Student: The target is glutaredoxin from Corynebacterium.

Target sequence: MSSTEGGGGKLVELMVRRTCGSCARVQAQIAPVVEQAGCMLEIVDVDTDRGLAAEFGDRVPVVVIDGEEFACWEVDNGELALALL

Starting binder sequence: GRLSRAQRAEIRRLIRIMIENEREMRRLRRFIKENEKNLPPAPPAPPGPGAPGAQKPPMPPARPITRAILKHRYLLRRNEVNAAQIIRIIAAA

The two are predicted to dock like this:
Amino acid sequence: MSSTEGGGGKLVELMVRRTCGSCARVQAQIAPVVEQAGCMLEIVDVDTDRGLAAEFGDRVPVVVIDGEEFACWEVDNGELALALL
Amino acid sequence: GRLSRAQRAEIRRLIRIMIENEREMRRLRRFIKENEKNLPPAPPAPPGPGAPGAQKPPMPPARPITRAILKHRYLLRRNEVNAAQIIRIIAAA
């Protein structure tokens, strides 16, 4: 029963691969929104974990918020900002 | 008395959460270890969506082992945040 104080402090993970052509673009797109929300952004190379590679490797980039998948391929910054409140 | 009663109570609360999270992380690591041999090989990377407006694939339900991996990562990060907060409280006293 943990809660994030003040809406900030959520963990945003962007699942990526080195061979993903759009992943850097999506990272650059969402980074300011995550920072402005006071949340953490972690870039996760899925190939470092067999389970992440199996689940996400053919769907990167994927945004995961607090362990729950939020979006893949493209991200709406407005929807992301609302989810991080 | 360098720490106030409120500061001590907050540290205790954070430590209790961290202990509970560590117990769950141990359970998750065991589950992951027991199930990792059933994971399929990693797929080849797709070219991705390419252009704006490309339709994304349907989002399939996550495998139980994947949910466990993601939960473990979340709990680890929460405990790192809690530990940093404890350090800040002590430093401010």
């Amino acid at each position: 029963m943990s809660s994030t104080e003040g809406g900030g402090g959520k963990l945003v993970e962007l699942m990526v691969r080195r061979t993903c052509g759009s992943c850097a673009r999506v990272q650059a797109q969402i980074a300011p929104v995550v920072e402005q929300a006071g949340c953490m952004l972690e870039i996760v190379d899925v190939d470092t974990d067999r389970g992440l590679a199996a689940e996400f490797g053919d769907r990167v980039p994927v945004v995961v918020i607090d362990g729950e998948e939020f979006a893949c391929w493209e991200v709406d910054n407005g929807e992301l900002a609302l989810a991080l409140l | 008395g360098r720490l106030s009663r409120a500061q001590r109570a907050e540290i205790r609360r954070l430590i209790r959460i961290m202990i509970e999270n560590e117990r769950e992380m141990r359970r998750l690591r065991r589950f992951i270890k027991e199930n990792e041999k059933n994971l399929p090989p990693a797929p080849p990377a797709p070219p991705g969506p390419g252009a704006p407006g490309a339709q994304k694939p349907p989002m399939p339900p996550a495998r139980p082992i994947t949910r466990a991996i993601l939960k473990h990562r979340y709990l680890l990060r929460r405990n790192e945040v809690n530990a940093a907060q404890i350090i800040r409280i002590i430093a401010a006293a």

All structures and outcomes here come from computation, not from experiment. What does p.Gln55Trp do to the binder?

Tutor: It is predicted to be tolerated, ranking about level with the start. In the binder's loop, Gln55 only grazes target Trp73, while tryptophan rests against target Ala71 and Val75. That brings no clear benefit, so the starting design remains the template, the best design so far.

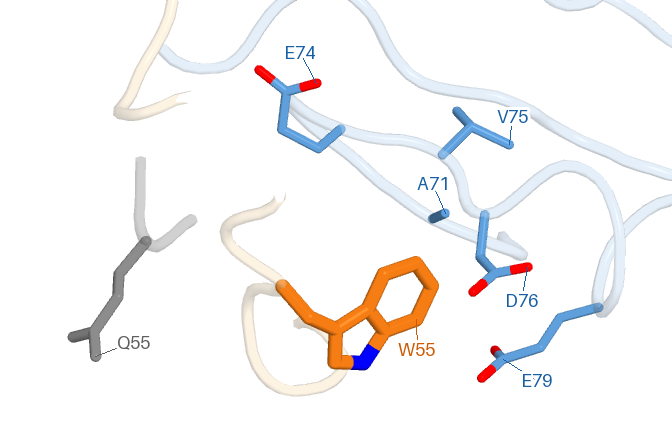
The p.Gln55Trp site, old binder overlaid on the new pose, with the old side chain gray, the new one orange and target Ala71, Glu74, Val75, Asp76 and Glu79 blue. In every panel, a dashed line is a polar contact in that particular model; some don't hold up in repeat predictions, and the text doesn't count them.

Student: How about p.Ala42Tyr, also in the loop?

Tutor: The modelled interaction gets weaker. Tyrosine keeps alanine's contact with target Ala53 and adds Arg50, but neighboring binder Pro43 loses its backbone hydrogen bond to target Arg17 and its packing against Gly57 and Asp58. The bulky ring probably displaces this stretch of loop.

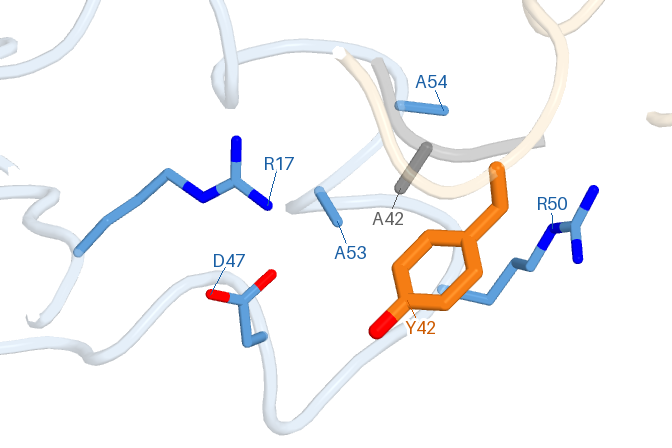
The p.Ala42Tyr site with target Arg17, Asp47, Arg50, Ala53 and Ala54.

Student: What happens with p.Pro57Ser?

Tutor: The ranking is essentially unchanged. The loop proline lies against target Trp73, whereas serine finds no lasting partner. That contact seems dispensable here, but with nothing gained, the template keeps proline.

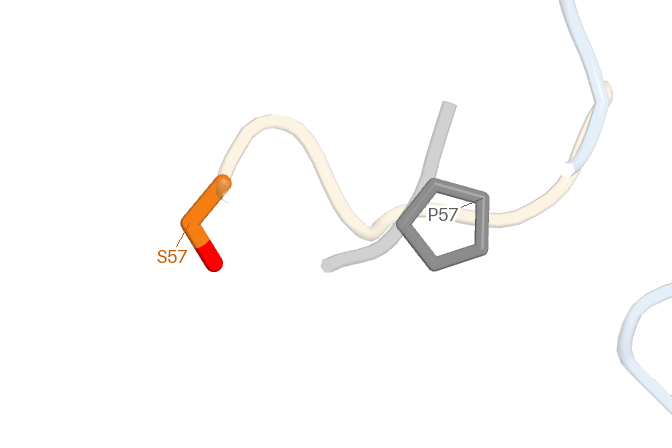
The p.Pro57Ser site, old binder overlaid on the new pose, with no target residue near enough to draw.

Student: And p.Pro43Arg?

Tutor: It is predicted to be damaging. Binder Pro43 fits against target Ala54, Gly57 and Asp58, and its backbone hydrogen-bonds to Arg17. Arginine merely brushes Asp58, despite their opposite charges. The compact, rigid proline likely holds the loop in a shape that suits this surface.

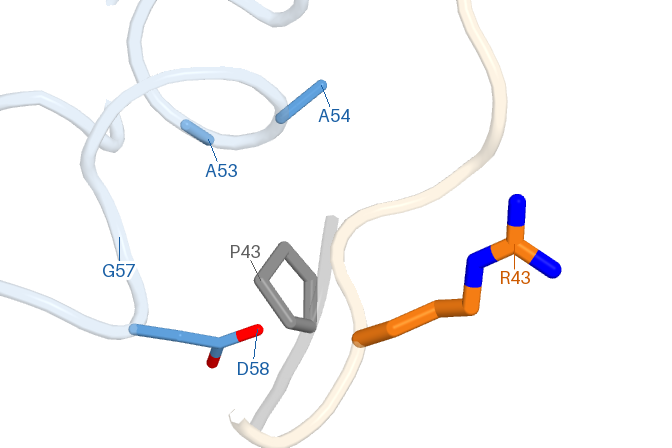
The p.Pro43Arg site with target Ala53, Ala54, Gly57 and Asp58.

Student: What about p.Val81Phe, in the binder's second helix?

Tutor: The predicted effect is neutral. Valine hardly reaches target Met40, while phenylalanine settles against it. Aromatic rings generally pair well with methionine, but this added contact is not enough to change the template.

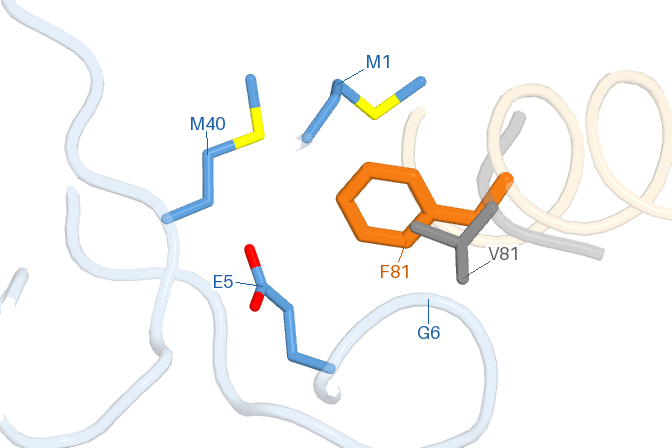
The p.Val81Phe site with target Met1, Glu5, Gly6 and Met40.

Student: How does p.Gln55Lys fare?

Tutor: It ranks higher and becomes the template. Lysine, like glutamine, only skims target Trp73, so the contacts do not explain the gain. A positive charge might suit this acidic target at longer range, but that is conjecture.

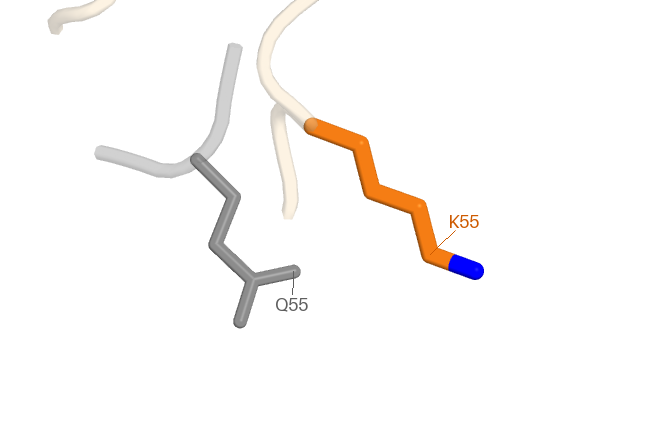
The p.Gln55Lys site, with no target residue near enough to draw.

Student: With Lys55 in the binder, what does p.Ala45Trp do?

Tutor: Its predicted effect is negative. The loop alanine touches target Arg17 and Thr19. Tryptophan keeps both, reaches Cys20 and Val60, and hydrogen-bonds to Thr19. However, binder Pro43 parts from target Ala54, and binder Lys56 from target Cys72. Accommodating the ring may cost more elsewhere than it gains locally.

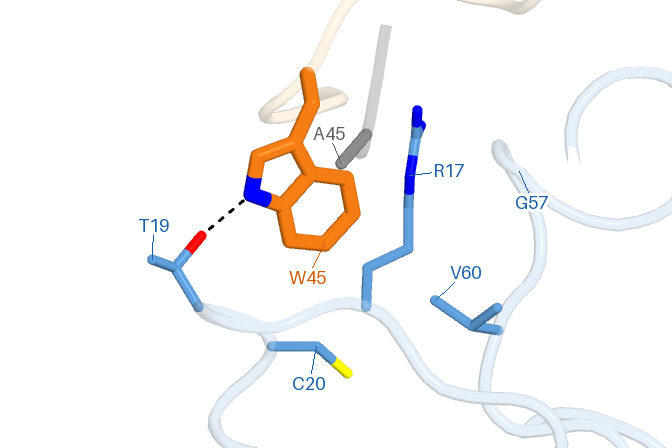
The p.Ala45Trp site with target Arg17, Thr19, Cys20, Gly57 and Val60.

Student: What follows from p.Arg63Asn?

Tutor: The design ranks lower. Arg63, in the binder's loop, holds target Glu55 through a salt bridge and a backbone hydrogen bond. The shorter, uncharged asparagine scarcely meets it, which probably explains the decline. Binder Ile69 also loses target Asp49, and a new contact between binder Pro60 and target Arg59 does not compensate.

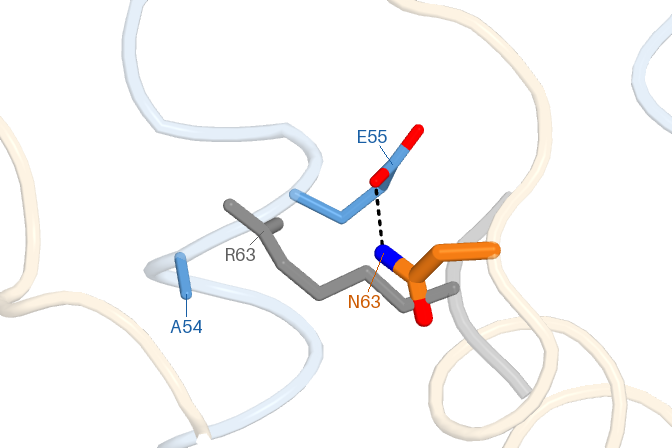
The p.Arg63Asn site with target Ala54 and Glu55.

Student: And next door, p.Ala62Leu?

Tutor: The modelled interaction gets stronger, and the mutation joins the template. Alanine makes only glancing contact with target Glu55, while leucine nestles against both Glu55 and Phe56. The larger nonpolar side chain plausibly covers surface that alanine leaves exposed.

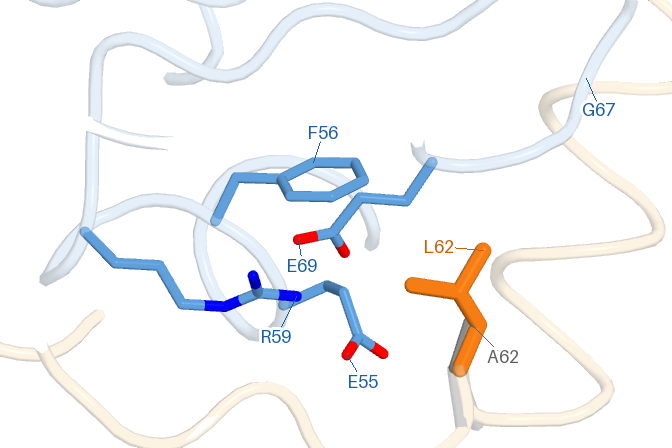
The p.Ala62Leu site with target Glu55, Phe56, Arg59, Gly67 and Glu69.

Student: The next step is p.Met59Arg + p.Tyr74Arg. How does it compare?

Tutor: The pair is predicted to be advantageous, and both are carried forward. In the binder's loop, Met59 lies against target Glu69 and Cys72; arginine keeps Glu69 and hydrogen-bonds to the backbone of Phe70. In the second helix, Tyr74 touches target Leu11 and Asp66; arginine keeps Asp66 and bonds to its backbone.

Meanwhile, binder Pro43 loses target Ala54, and binder Leu70 loses target Phe56 and Val64. The new hydrogen bonds may outweigh the lost packing, though neither mutation can be credited alone.

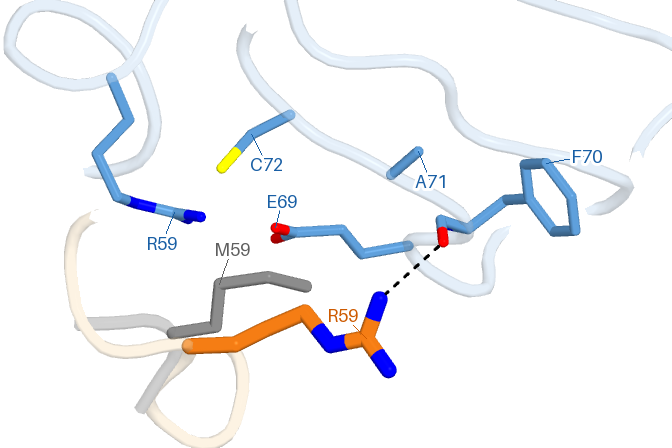
The p.Met59Arg site with target Arg59, Glu69, Phe70, Ala71 and Cys72.

Student: What about p.Leu62Arg + p.Arg74His?

Tutor: That ranks far lower. Binder position 62 trades its packing against target Glu55 and Phe56 for a salt bridge with Glu68. Binder His74 still touches target Asp66, but without the hydrogen bond. Binder Arg59 and Arg63 also lose their backbone-mediated bonds with target Phe70 and Glu55, respectively.

Binder Leu70 regains target Phe56, and binder Arg78 bonds to the backbone of target Gly9, apparently too little in return. Either mutation, or both, could be responsible.

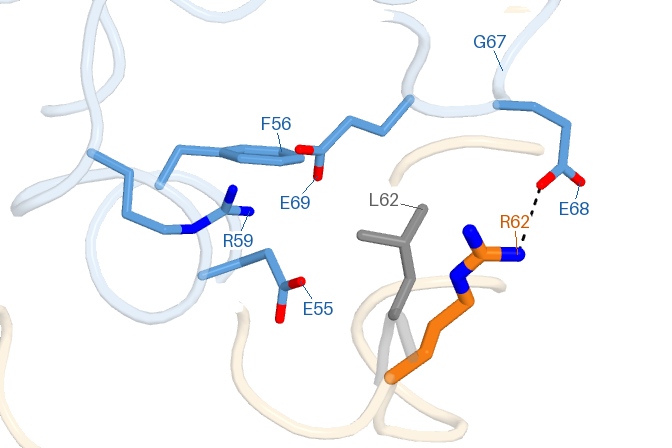
The p.Leu62Arg site with target Glu55, Phe56, Arg59, Gly67, Glu68 and Glu69.

Student: What does p.Ala54Ile do in the binder's loop?

Tutor: It is predicted to be tolerated, with no real gain, so the template stands. Alanine and isoleucine both lean on target Trp73, and the extra bulk finds no new partner.

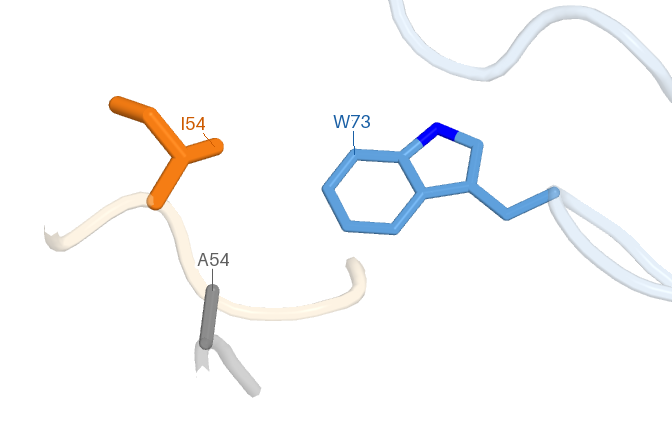
The p.Ala54Ile site, old binder overlaid on the new pose, with target Trp73.

Student: And p.Arg63Tyr + p.Arg74Asn?

Tutor: The modelled interaction gets much weaker. Binder Tyr63 rests against target Glu55 and keeps the backbone hydrogen bond to it, but loses arginine's salt bridge and its bond to the backbone of target Ala54. Binder Asn74 hydrogen-bonds to target Asp66, replacing arginine's packing and bond to that residue's backbone.

Binder Ala42 and Pro43 pick up target Ala53 and Ala54, respectively. Removing two positive charges beside acidic residues probably matters more, although this step cannot separate their shares.

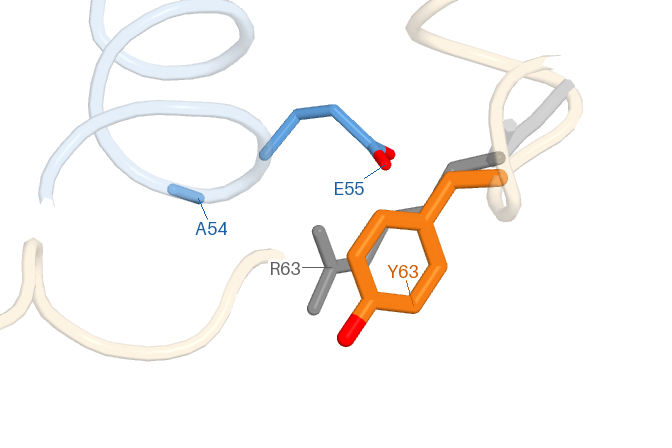
The p.Arg63Tyr site with target Ala54 and Glu55.

Student: How does p.Ala54Ile + p.Arg63Gly turn out?

Tutor: The predicted effect is negative. Binder Ile54 again keeps the contact with target Trp73, and binder Ala42 gains target Ala53. Glycine preserves the backbone bond to target Glu55 but loses the salt bridge and the bond to target Ala54. Since p.Ala54Ile alone is neutral on this template, losing the arginine is the likely cause.

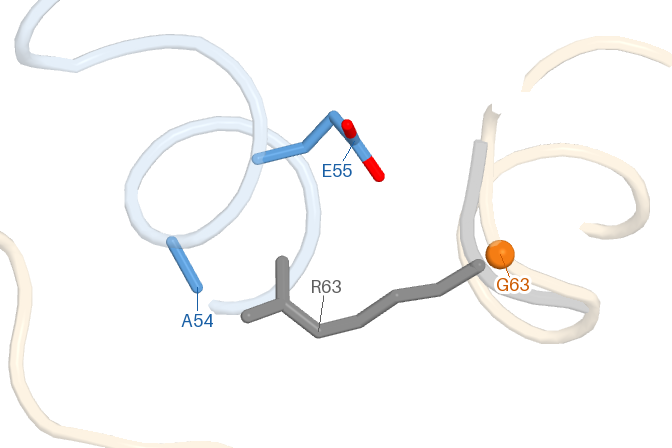
The p.Arg63Gly site with target Ala54 and Glu55.

Student: What happens with p.Leu70Pro?

Tutor: It is predicted to be severely damaging. Binder Leu70 sits against target Gly67, but with proline the complex cannot be modelled reliably, so there are no new contacts to interpret. Proline lacks the backbone amide hydrogen that helices rely on and may distort the second helix.

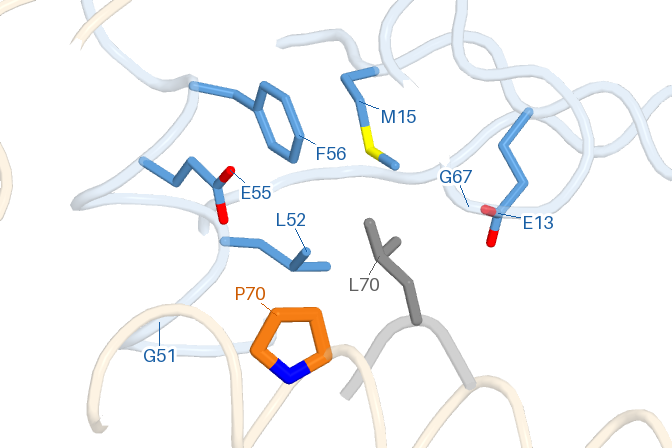
The p.Leu70Pro site with target Glu13, Met15, Gly51, Leu52, Glu55, Phe56 and Gly67.

Student: And p.Leu70His?

Tutor: This also ranks far below the template. Histidine keeps target Gly67, adds Met15 and Val64, and hydrogen-bonds to Glu13, so the contacts alone do not account for the drop. Burying a polar ring in a largely nonpolar patch may be costly.

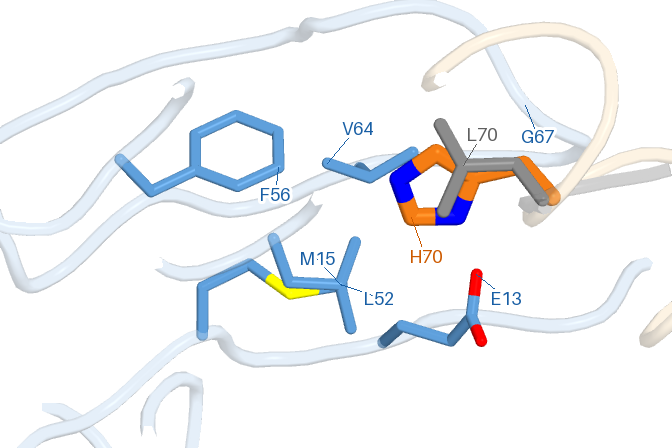
The p.Leu70His site with target Glu13, Met15, Leu52, Phe56, Val64 and Gly67.

Student: Which design is best overall?

Tutor: The one carrying p.Gln55Lys + p.Met59Arg + p.Ala62Leu + p.Tyr74Arg. It ranks far higher than the start, and its interface is predicted with confidence.

Final binder sequence: GRLSRAQRAEIRRLIRIMIENEREMRRLRRFIKENEKNLPPAPPAPPGPGAPGAKKPPRPPLRPITRAILKHRRLLRRNEVNAAQIIRIIAAA

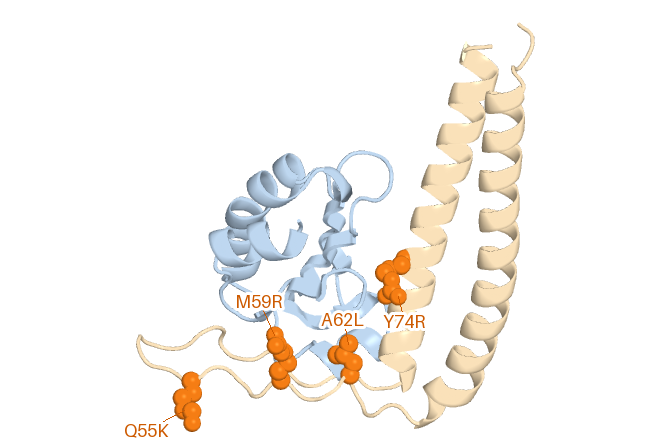
The whole final complex, target pale blue and binder pale orange, with side chains that differ from the start as orange spheres.

Student: So what does this target want from a binder?

Tutor: The predictions favor well-placed arginines along its acidic surface. Binder Arg63 pairs with target Glu55, and every design replacing it ranks lower. Binder Arg59 and Arg74, favored as a pair, bond to the target's backbone. Binder Arg67, Arg73 and Arg77 supply further salt bridges, to target Glu68, Glu13 and Glu42, though no step tests them.

They also favor fitted nonpolar side chains in the binder: Leu62 against target Glu55 and Phe56, Leu70 beside target Gly67, and Pro43 against target Gly57 and Asp58. Binder Lys55 is preferred for reasons that remain unclear.

They argue against large aromatics at binder positions 42 and 45, arginine at 43, and proline or histidine at 70. Extra contacts do not guarantee a stronger predicted interaction, especially when existing ones are lost.